Side-chain edits in a minibinder against a DUF2147 domain-containing protein

The target was a DUF2147 domain-containing protein from Alteromonadales: MQSFKYLISALVISSSSSFAQDTKCEISGTWKHADKNAWLEINLTTKTVNVKSHLDNPKANGLTVIKNLKPNWSGQMYNASTGGYVPVRLTFNSCEQLKVTDNGVNILTLNRE

The starting design was a 63-residue minibinder: MEVEKAGIRLRYRRIGDSDRYLAELTIVLTGKTYPFIQTREEVERVVEAVRAGSKKHQVFDLQ

Folding the sequences together gives this model.
Amino acid sequence: MQSFKYLISALVISSSSSFAQDTKCEISGTWKHADKNAWLEINLTTKTVNVKSHLDNPKANGLTVIKNLKPNWSGQMYNASTGGYVPVRLTFNSCEQLKVTDNGVNILTLNRE
Amino acid sequence: MEVEKAGIRLRYRRIGDSDRYLAELTIVLTGKTYPFIQTREEVERVVEAVRAGSKKHQVFDLQ
């Protein structure tokens, strides 16, 4: 049993039980990009992170940023400079903030809406 | 050398006689740019994606 702030919650919802981390956080849903006028959607059913809305580039709306999310929070992110997908990892600072890393380098920070 | 399609522009040129290219992606609507250096093989892959009108590059400024 994790000693997180949710350890005592009897309301542990099985909705995220397919992922390895036994968190009490609701991870699916809308996350705000820390530095841009953009909102991303994490969908644990499709195992994707998609652009929900990008106010400065609406042509990005609906596009997939990360695909093939795994229970260990690894995934594949499109890298425009290579024209292909690169392995990334999501790490959670809290239930309200996550970082996406490429070889340990932070490349994307999201805050829970 | 330059290719532009679907609101994305790629400018690129070879660095001297090396197998490396200096490249720059631009979102035409906003002028936001992303410069990079990659091998010929990688740059050619990006050129092909832009020429095909691939929307995937529309997310580059989120990185």
């Amino acid at each position: 049993m994790q000693s997180f702030k949710y350890l005592i919650s009897a309301l542990v919802i099985s909705s995220s039980s397919s992922f390895a981390q036994d968190t009490k956080c609701e991870i699916s849903g809308t996350w705000k990009h820390a530095d841009k006028n953009a909102w991303l959607e994490i969908n644990l059913t499709t195992k994707t992170v998609n652009v929900k809305s990008h106010l400065d580039n609406p042509k990005a709306n609906g596009l997939t940023v990360i695909k093939n999310l795994k229970p260990n929070w690894s995934g594949q992110m499109y890298n425009a400079s290579t024209g292909g997908y690169v392995p990334v990892r999501l790490t959670f600072n809290s239930c309200e903030q996550l970082k996406v890393t490429d070889n340990g380098v932070n490349i994307l920070t999201l805050n829970r809406e | 050398m330059e290719v532009e399609k679907a609101g994305i522009r790629l400018r690129y040129r070879r660095i001297g006689d090396s197998d490396r290219y200096l490249a720059e992606l631009t979102i035409v609507l906003t002028g936001k740019t992303y410069p990079f250096i990659q091998t010929r093989e990688e740059v050619e892959r990006v050129v092909e994606a832009v020429r095909a009108g691939s929307k995937k590059h529309q997310v580059f400024d989120l990185q």

The site had two main parts. Target residues Ala80, Ser81 and Thr82 formed a short helical turn that met the binder's third and fourth strands and first helix. The binder's second helix lay across a surface comprising target Tyr78, Leu63 and Ala60 and the more polar Lys59, Asn57, His54, Lys36 and His33. All structures and effects described here were predicted computationally, and none was measured. Each variant was built on and compared with the best design so far, called the reference.

The first variant carried K56Q in the second helix, where the lysine rested against target Tyr78. It scored level with the reference, and the edit was not kept. The glutamine still touched Tyr78 and added a hydrogen bond to the backbone of target Thr64. Binder Val59 also reached Tyr78, while binder His57 lost its bond to the backbone of target Ala80, so gains and losses may have cancelled.

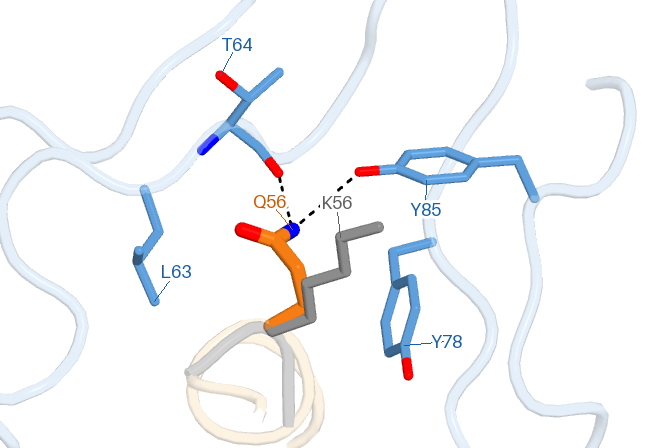
K56Q beside target Leu63, Thr64, Tyr78 and Tyr85, with the old side chain in gray, the new one in orange and target residues in blue. Throughout, dashed lines are the polar contacts of just the one model drawn; the text goes by what most predictions agree on, which may be fewer bonds.

K56Q was next combined with H57L. Binder His57 lay against target Tyr78 and Ala80, hydrogen bonding to the former and to the backbone of the latter. The variant was predicted to bind more tightly and became the reference, with both edits retained. Leu57 touched the same residues without the hydrogen bonds, and Gln56 again bonded to target Thr64. Because K56Q alone had been neutral, the leucine probably made the difference, perhaps because an aromatic ring and a methyl group suit a nonpolar partner.

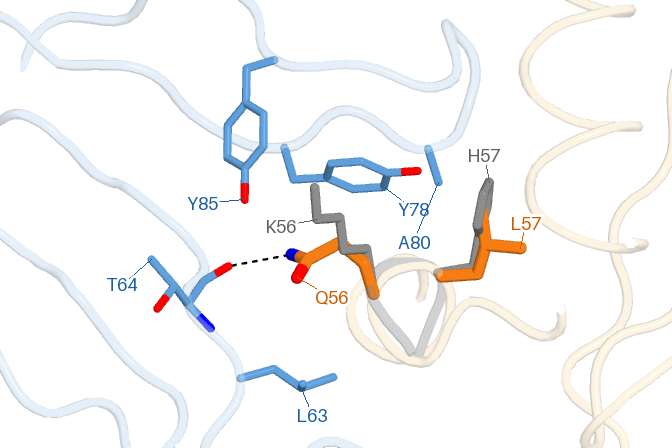
K56Q and H57L with target Thr64, Tyr78 and Ala80.

V59L and F60W enlarged two more residues of this helix. The valine touched target Leu63 and Tyr78, and the phenylalanine target Ala80 and Ser81. Predicted affinity was essentially unchanged, and neither edit was kept. Both new residues retained those partners, and the leucine also reached target Val65, while binder Gln56 moved its hydrogen bond from target Thr64 to Tyr85. The extra bulk appeared to fit without net benefit.

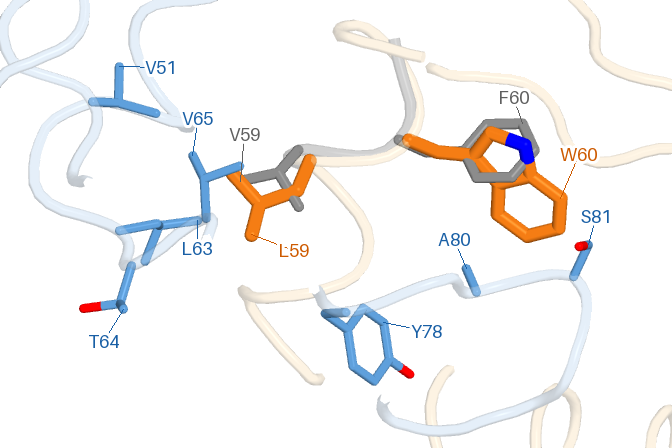
V59L and F60W among target Leu63, Val65, Tyr78, Ala80 and Ser81.

D61G removed a second-helix side chain that leaned on target His54 and hydrogen bonded to it. The aspartate's backbone also bonded to target Lys36. Predicted affinity fell steeply, and the reference stood. The variant could not be placed reliably on the target. Glycine cannot replace the bond to His54, and its flexibility may also have loosened the helix.

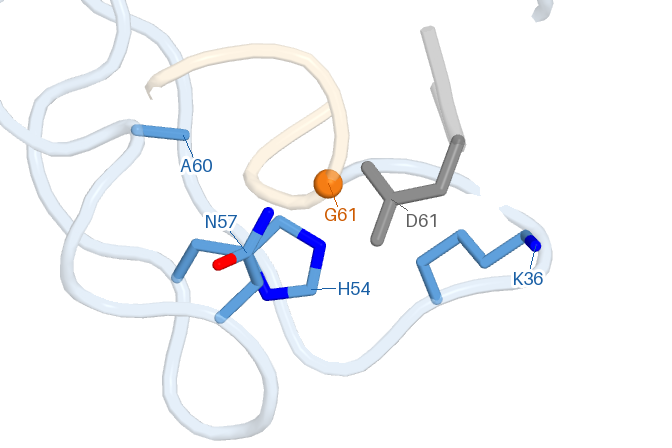
D61G superimposed on the reference pose, near target Lys36, His54 and Asn57.

D61F put an aromatic ring at the same position, facing target His54. This variant scored far below the reference and was dropped. It too lacked a dependable bound structure, suggesting that bulk could not substitute for a short, polar hydrogen-bond acceptor.

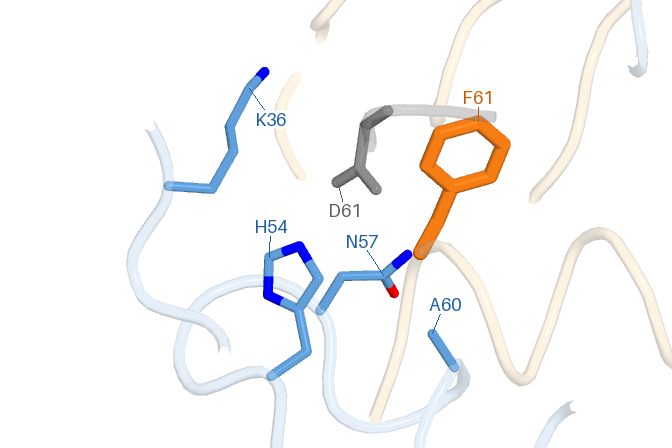
D61F overlaid on the reference pose, with target Lys36, His54 and Asn57.

In the third strand, I27N replaced an isoleucine that only grazed target Asn57. The variant was expected to be a much stronger binder and became the reference. Binder Asn27 made equally slight contact, but binder Gln63, at the C-terminus, gained hydrogen bonds to target Asn79 and the backbone of Ala80. A small amide may have suited the polar surroundings and let the binder settle differently, although the local contacts did not explain so large a gain.

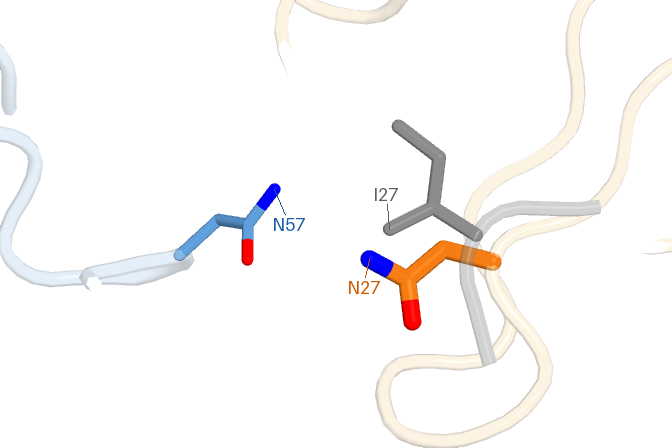
I27N next to target Asn57.

D61F was then applied to this new reference, in which the aspartate still engaged target His54 and Lys36. It was again predicted to bind far more weakly and was discarded. No trustworthy pose emerged, so the apparent need for aspartate persisted with Asn27 in the binder.

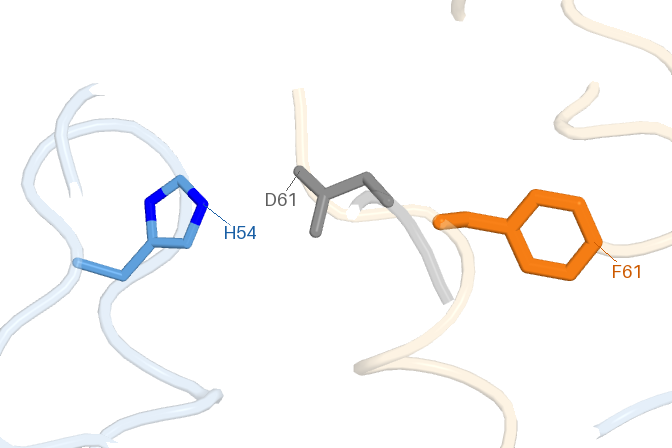
D61F beside target His54.

L57D placed a charge in the second helix where the leucine met target Tyr78. The variant scored far below the reference and was set aside. Its placement was uncertain, but stripping water from a carboxylate against an aromatic ring is costly. That would fit the predicted order at this position: leucine, then histidine, then aspartate.

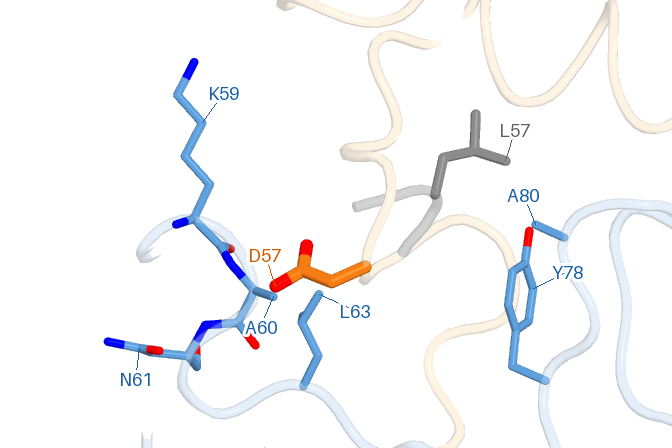
L57D superimposed on the reference pose, near target Leu63, Tyr78 and Ala80.

Q58E altered the neighbouring glutamine, which bonded to target Asn57 through both backbone and side chain and lay against target Lys59 and Ala60. Predicted affinity fell sharply, and the edit was rejected. The glutamate preserved these contacts, but binder Leu57 lost target Tyr78 and binder Asp61 lost its packing against target His54. A second carboxylate one turn from Asp61 may have disturbed the helix, despite the nearby target lysine.

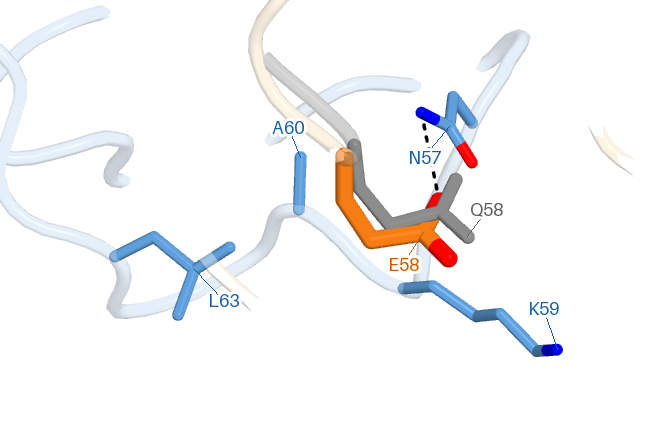
Q58E with target Asn57, Lys59, Ala60 and Leu63.

Y34N and K55L were made together. The tyrosine, in the fourth strand, rested on target Ser81, while the lysine, in the second helix, just brushed target Leu63. The variant was expected to be a far weaker binder and was not retained. It had no well-defined position on the target. Losing the ring may have removed support for Ser81 or for the binder's own fold, but the two effects could not be separated.

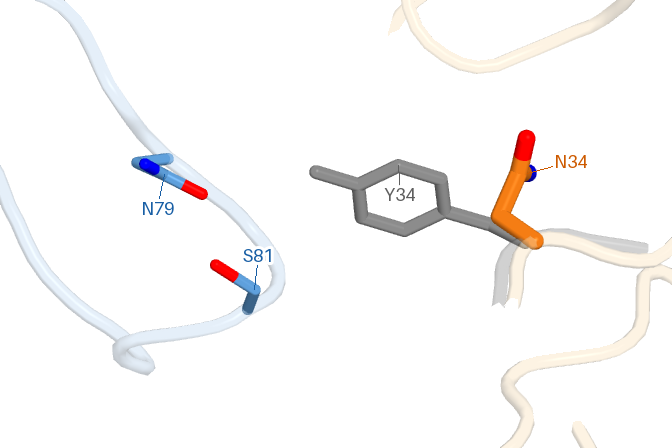
Y34N overlaid on the reference pose, beside target Asn79 and Ser81.

L25I exchanged a third-strand leucine, in contact with target Ala80, for its isomer. Binding was predicted to be much weaker, so the leucine stayed. Isoleucine still touched Ala80, and binder Gln63 gained a bond to the backbone of target Tyr78. However, binder Tyr34 and Val46 lost target Ser81, and binder Leu62 lost target Lys36. Branching closer to the backbone may have shifted the fit around the target's helical turn.

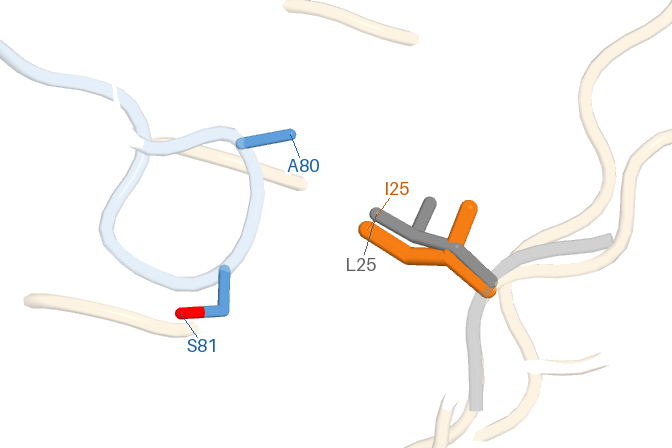
L25I with target Ala80 and Ser81.

T30I and Q63H changed two loop residues. The threonine lightly touched target Asp56, and the glutamine bonded to target Asn79 and the backbone of Ala80. The pair scored far below the reference and was dropped. Ile30 met target Asn57, while His63 lay against target Met77 and Asn79 without either hydrogen bond. Binder Leu25, Tyr34 and Leu57 also lost target contacts. The missing bonds were a plausible cause, though neither edit was tested alone.

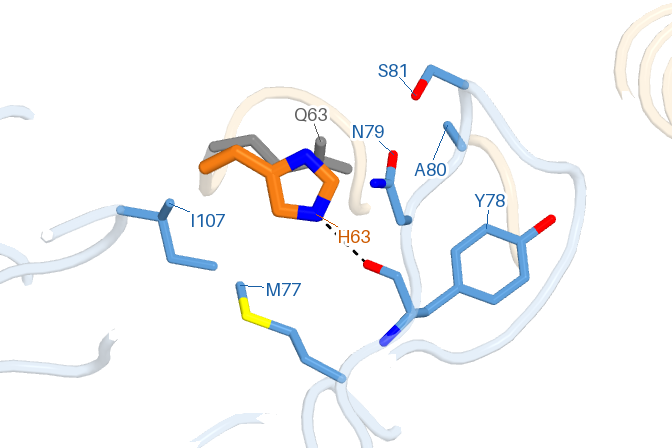
Q63H among target Met77, Tyr78, Asn79 and Ala80.

Another variant joined M1Q, at a first-strand residue with no consistent target contact, to Q56Y, at the glutamine that engaged target Thr64 and Tyr78. Predicted affinity fell greatly, leaving the reference unchanged. No reliable complex was obtained. Tyrosine may have been too bulky where flexible lysine and glutamine both fitted, but an effect of M1Q on the fold could not be excluded.

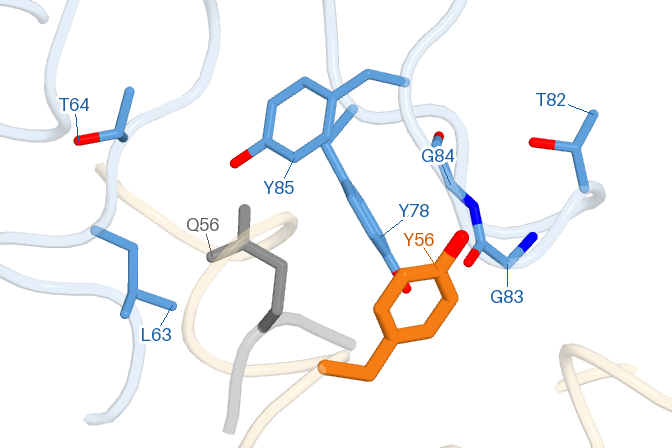
Q56Y superimposed on the reference pose, near target Thr64, Tyr78 and Tyr85.

K55E and L62T both lay in the second helix. The lysine skimmed target Leu63, whereas the leucine nestled among target His33, Lys36 and His54, with its backbone bonded to His33. The variant was predicted to bind far more weakly and was discarded. Its binding mode was unresolved. Threonine was perhaps too small and polar to fill the leucine's place, although the charge reversal may also have contributed.

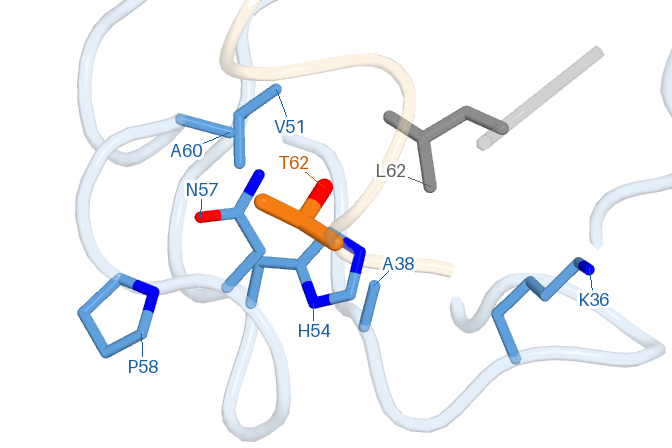
L62T overlaid on the reference pose, with target Lys36, Ala38, Val51 and His54.

L29D changed a loop leucine that had no lasting contact with the target. Predicted affinity rose, and the variant became the reference. Asp29 formed a salt bridge with target Lys59 while the other contacts held. The gain probably came from giving a peripheral position a complementary charge.

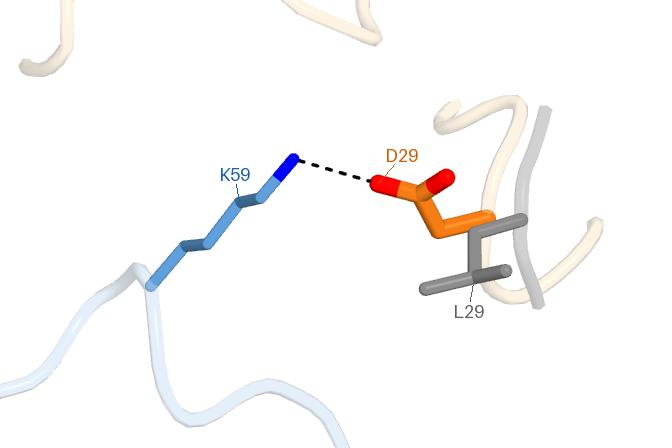
L29D beside target Lys59.

D29Y and Q63Y replaced that salt-bridging aspartate and the glutamine bonded to target Asn79 and Ala80. The variant scored below the reference and was not kept. Tyr29 merely rested on target Lys59. Tyr63 left Asn79, touching target Met77 and Ala80 and bonding to the backbones of Tyr78 and Ala80, and contacts along the binder's second helix shifted. Loss of the salt bridge would fit the result for L29D, but Q63Y may have shared responsibility.

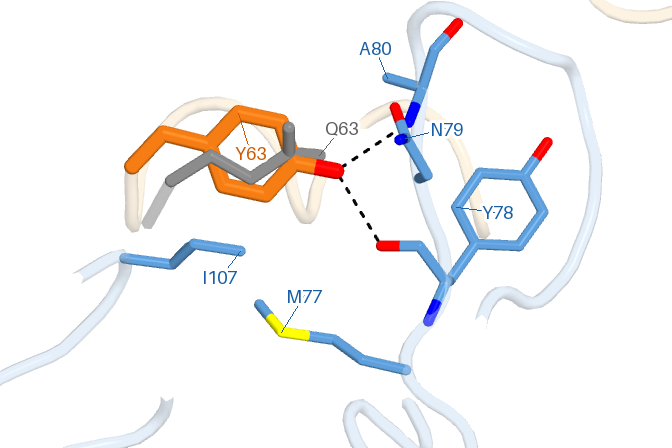
Q63Y among target Met77, Tyr78, Asn79 and Ala80.

Q58F introduced a ring where the glutamine bonded to target Asn57 and touched target Lys59 and Ala60. Predicted affinity stayed about the same, and the reference was retained. Phenylalanine kept the packing and the backbone bond but lost the side-chain bond, while binder Asn27 gained a bond to target Asn57, possibly compensating. This tolerance suggested that glutamate had been penalised here for its charge.

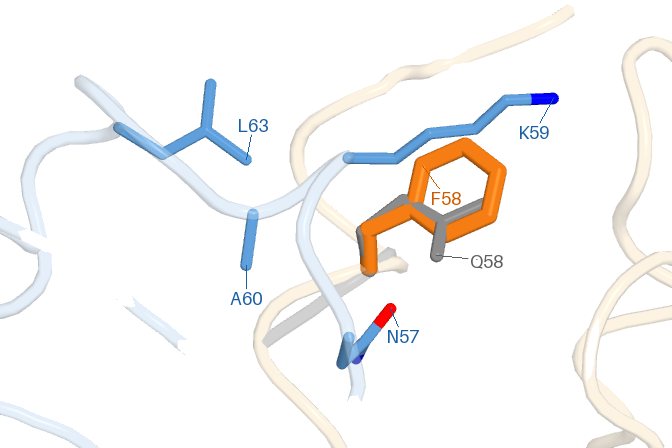
Q58F with target Asn57, Lys59, Ala60 and Leu63.

The best design overall carried K56Q, H57L, I27N and L29D. It was predicted to bind far more tightly than the starting design, through a confidently modelled interface.

Its sequence was: MEVEKAGIRLRYRRIGDSDRYLAELTNVDTGKTYPFIQTREEVERVVEAVRAGSKQLQVFDLQ

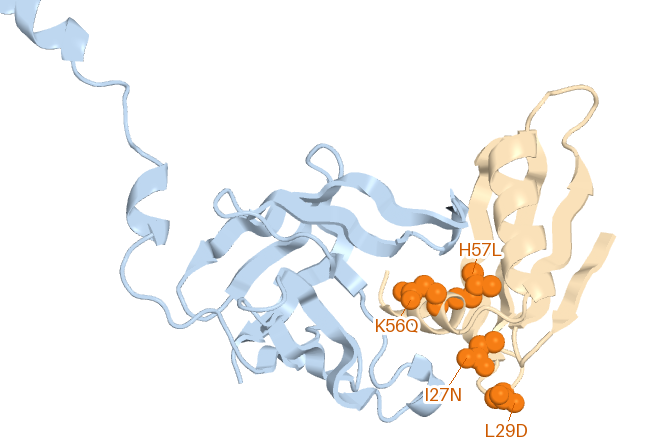
The final complex, with the target in pale blue, the binder in pale orange and side chains that differ from the start as orange spheres.

The predictions favored a binder whose second helix matched the changing chemistry of the site, with leucine at position 57 against target Tyr78, aspartate at 61 bonded to target His54, and probably leucine at 62 among target His33, Lys36 and His54. Binder position 58 accepted uncharged glutamine or phenylalanine, and position 56 lysine or glutamine. Outside that helix, they favored leucine at 25 against target Ala80, asparagine at 27 near target Asn57 and aspartate at 29 opposite target Lys59. Paired edits gave less direct support for keeping binder Tyr34 and Gln63 beside target Ser81 and Asn79. The changes to avoid, by these predictions, were a negative charge at binder position 57 or 58, glycine or phenylalanine at 61, and the β-branched isoleucine at 25.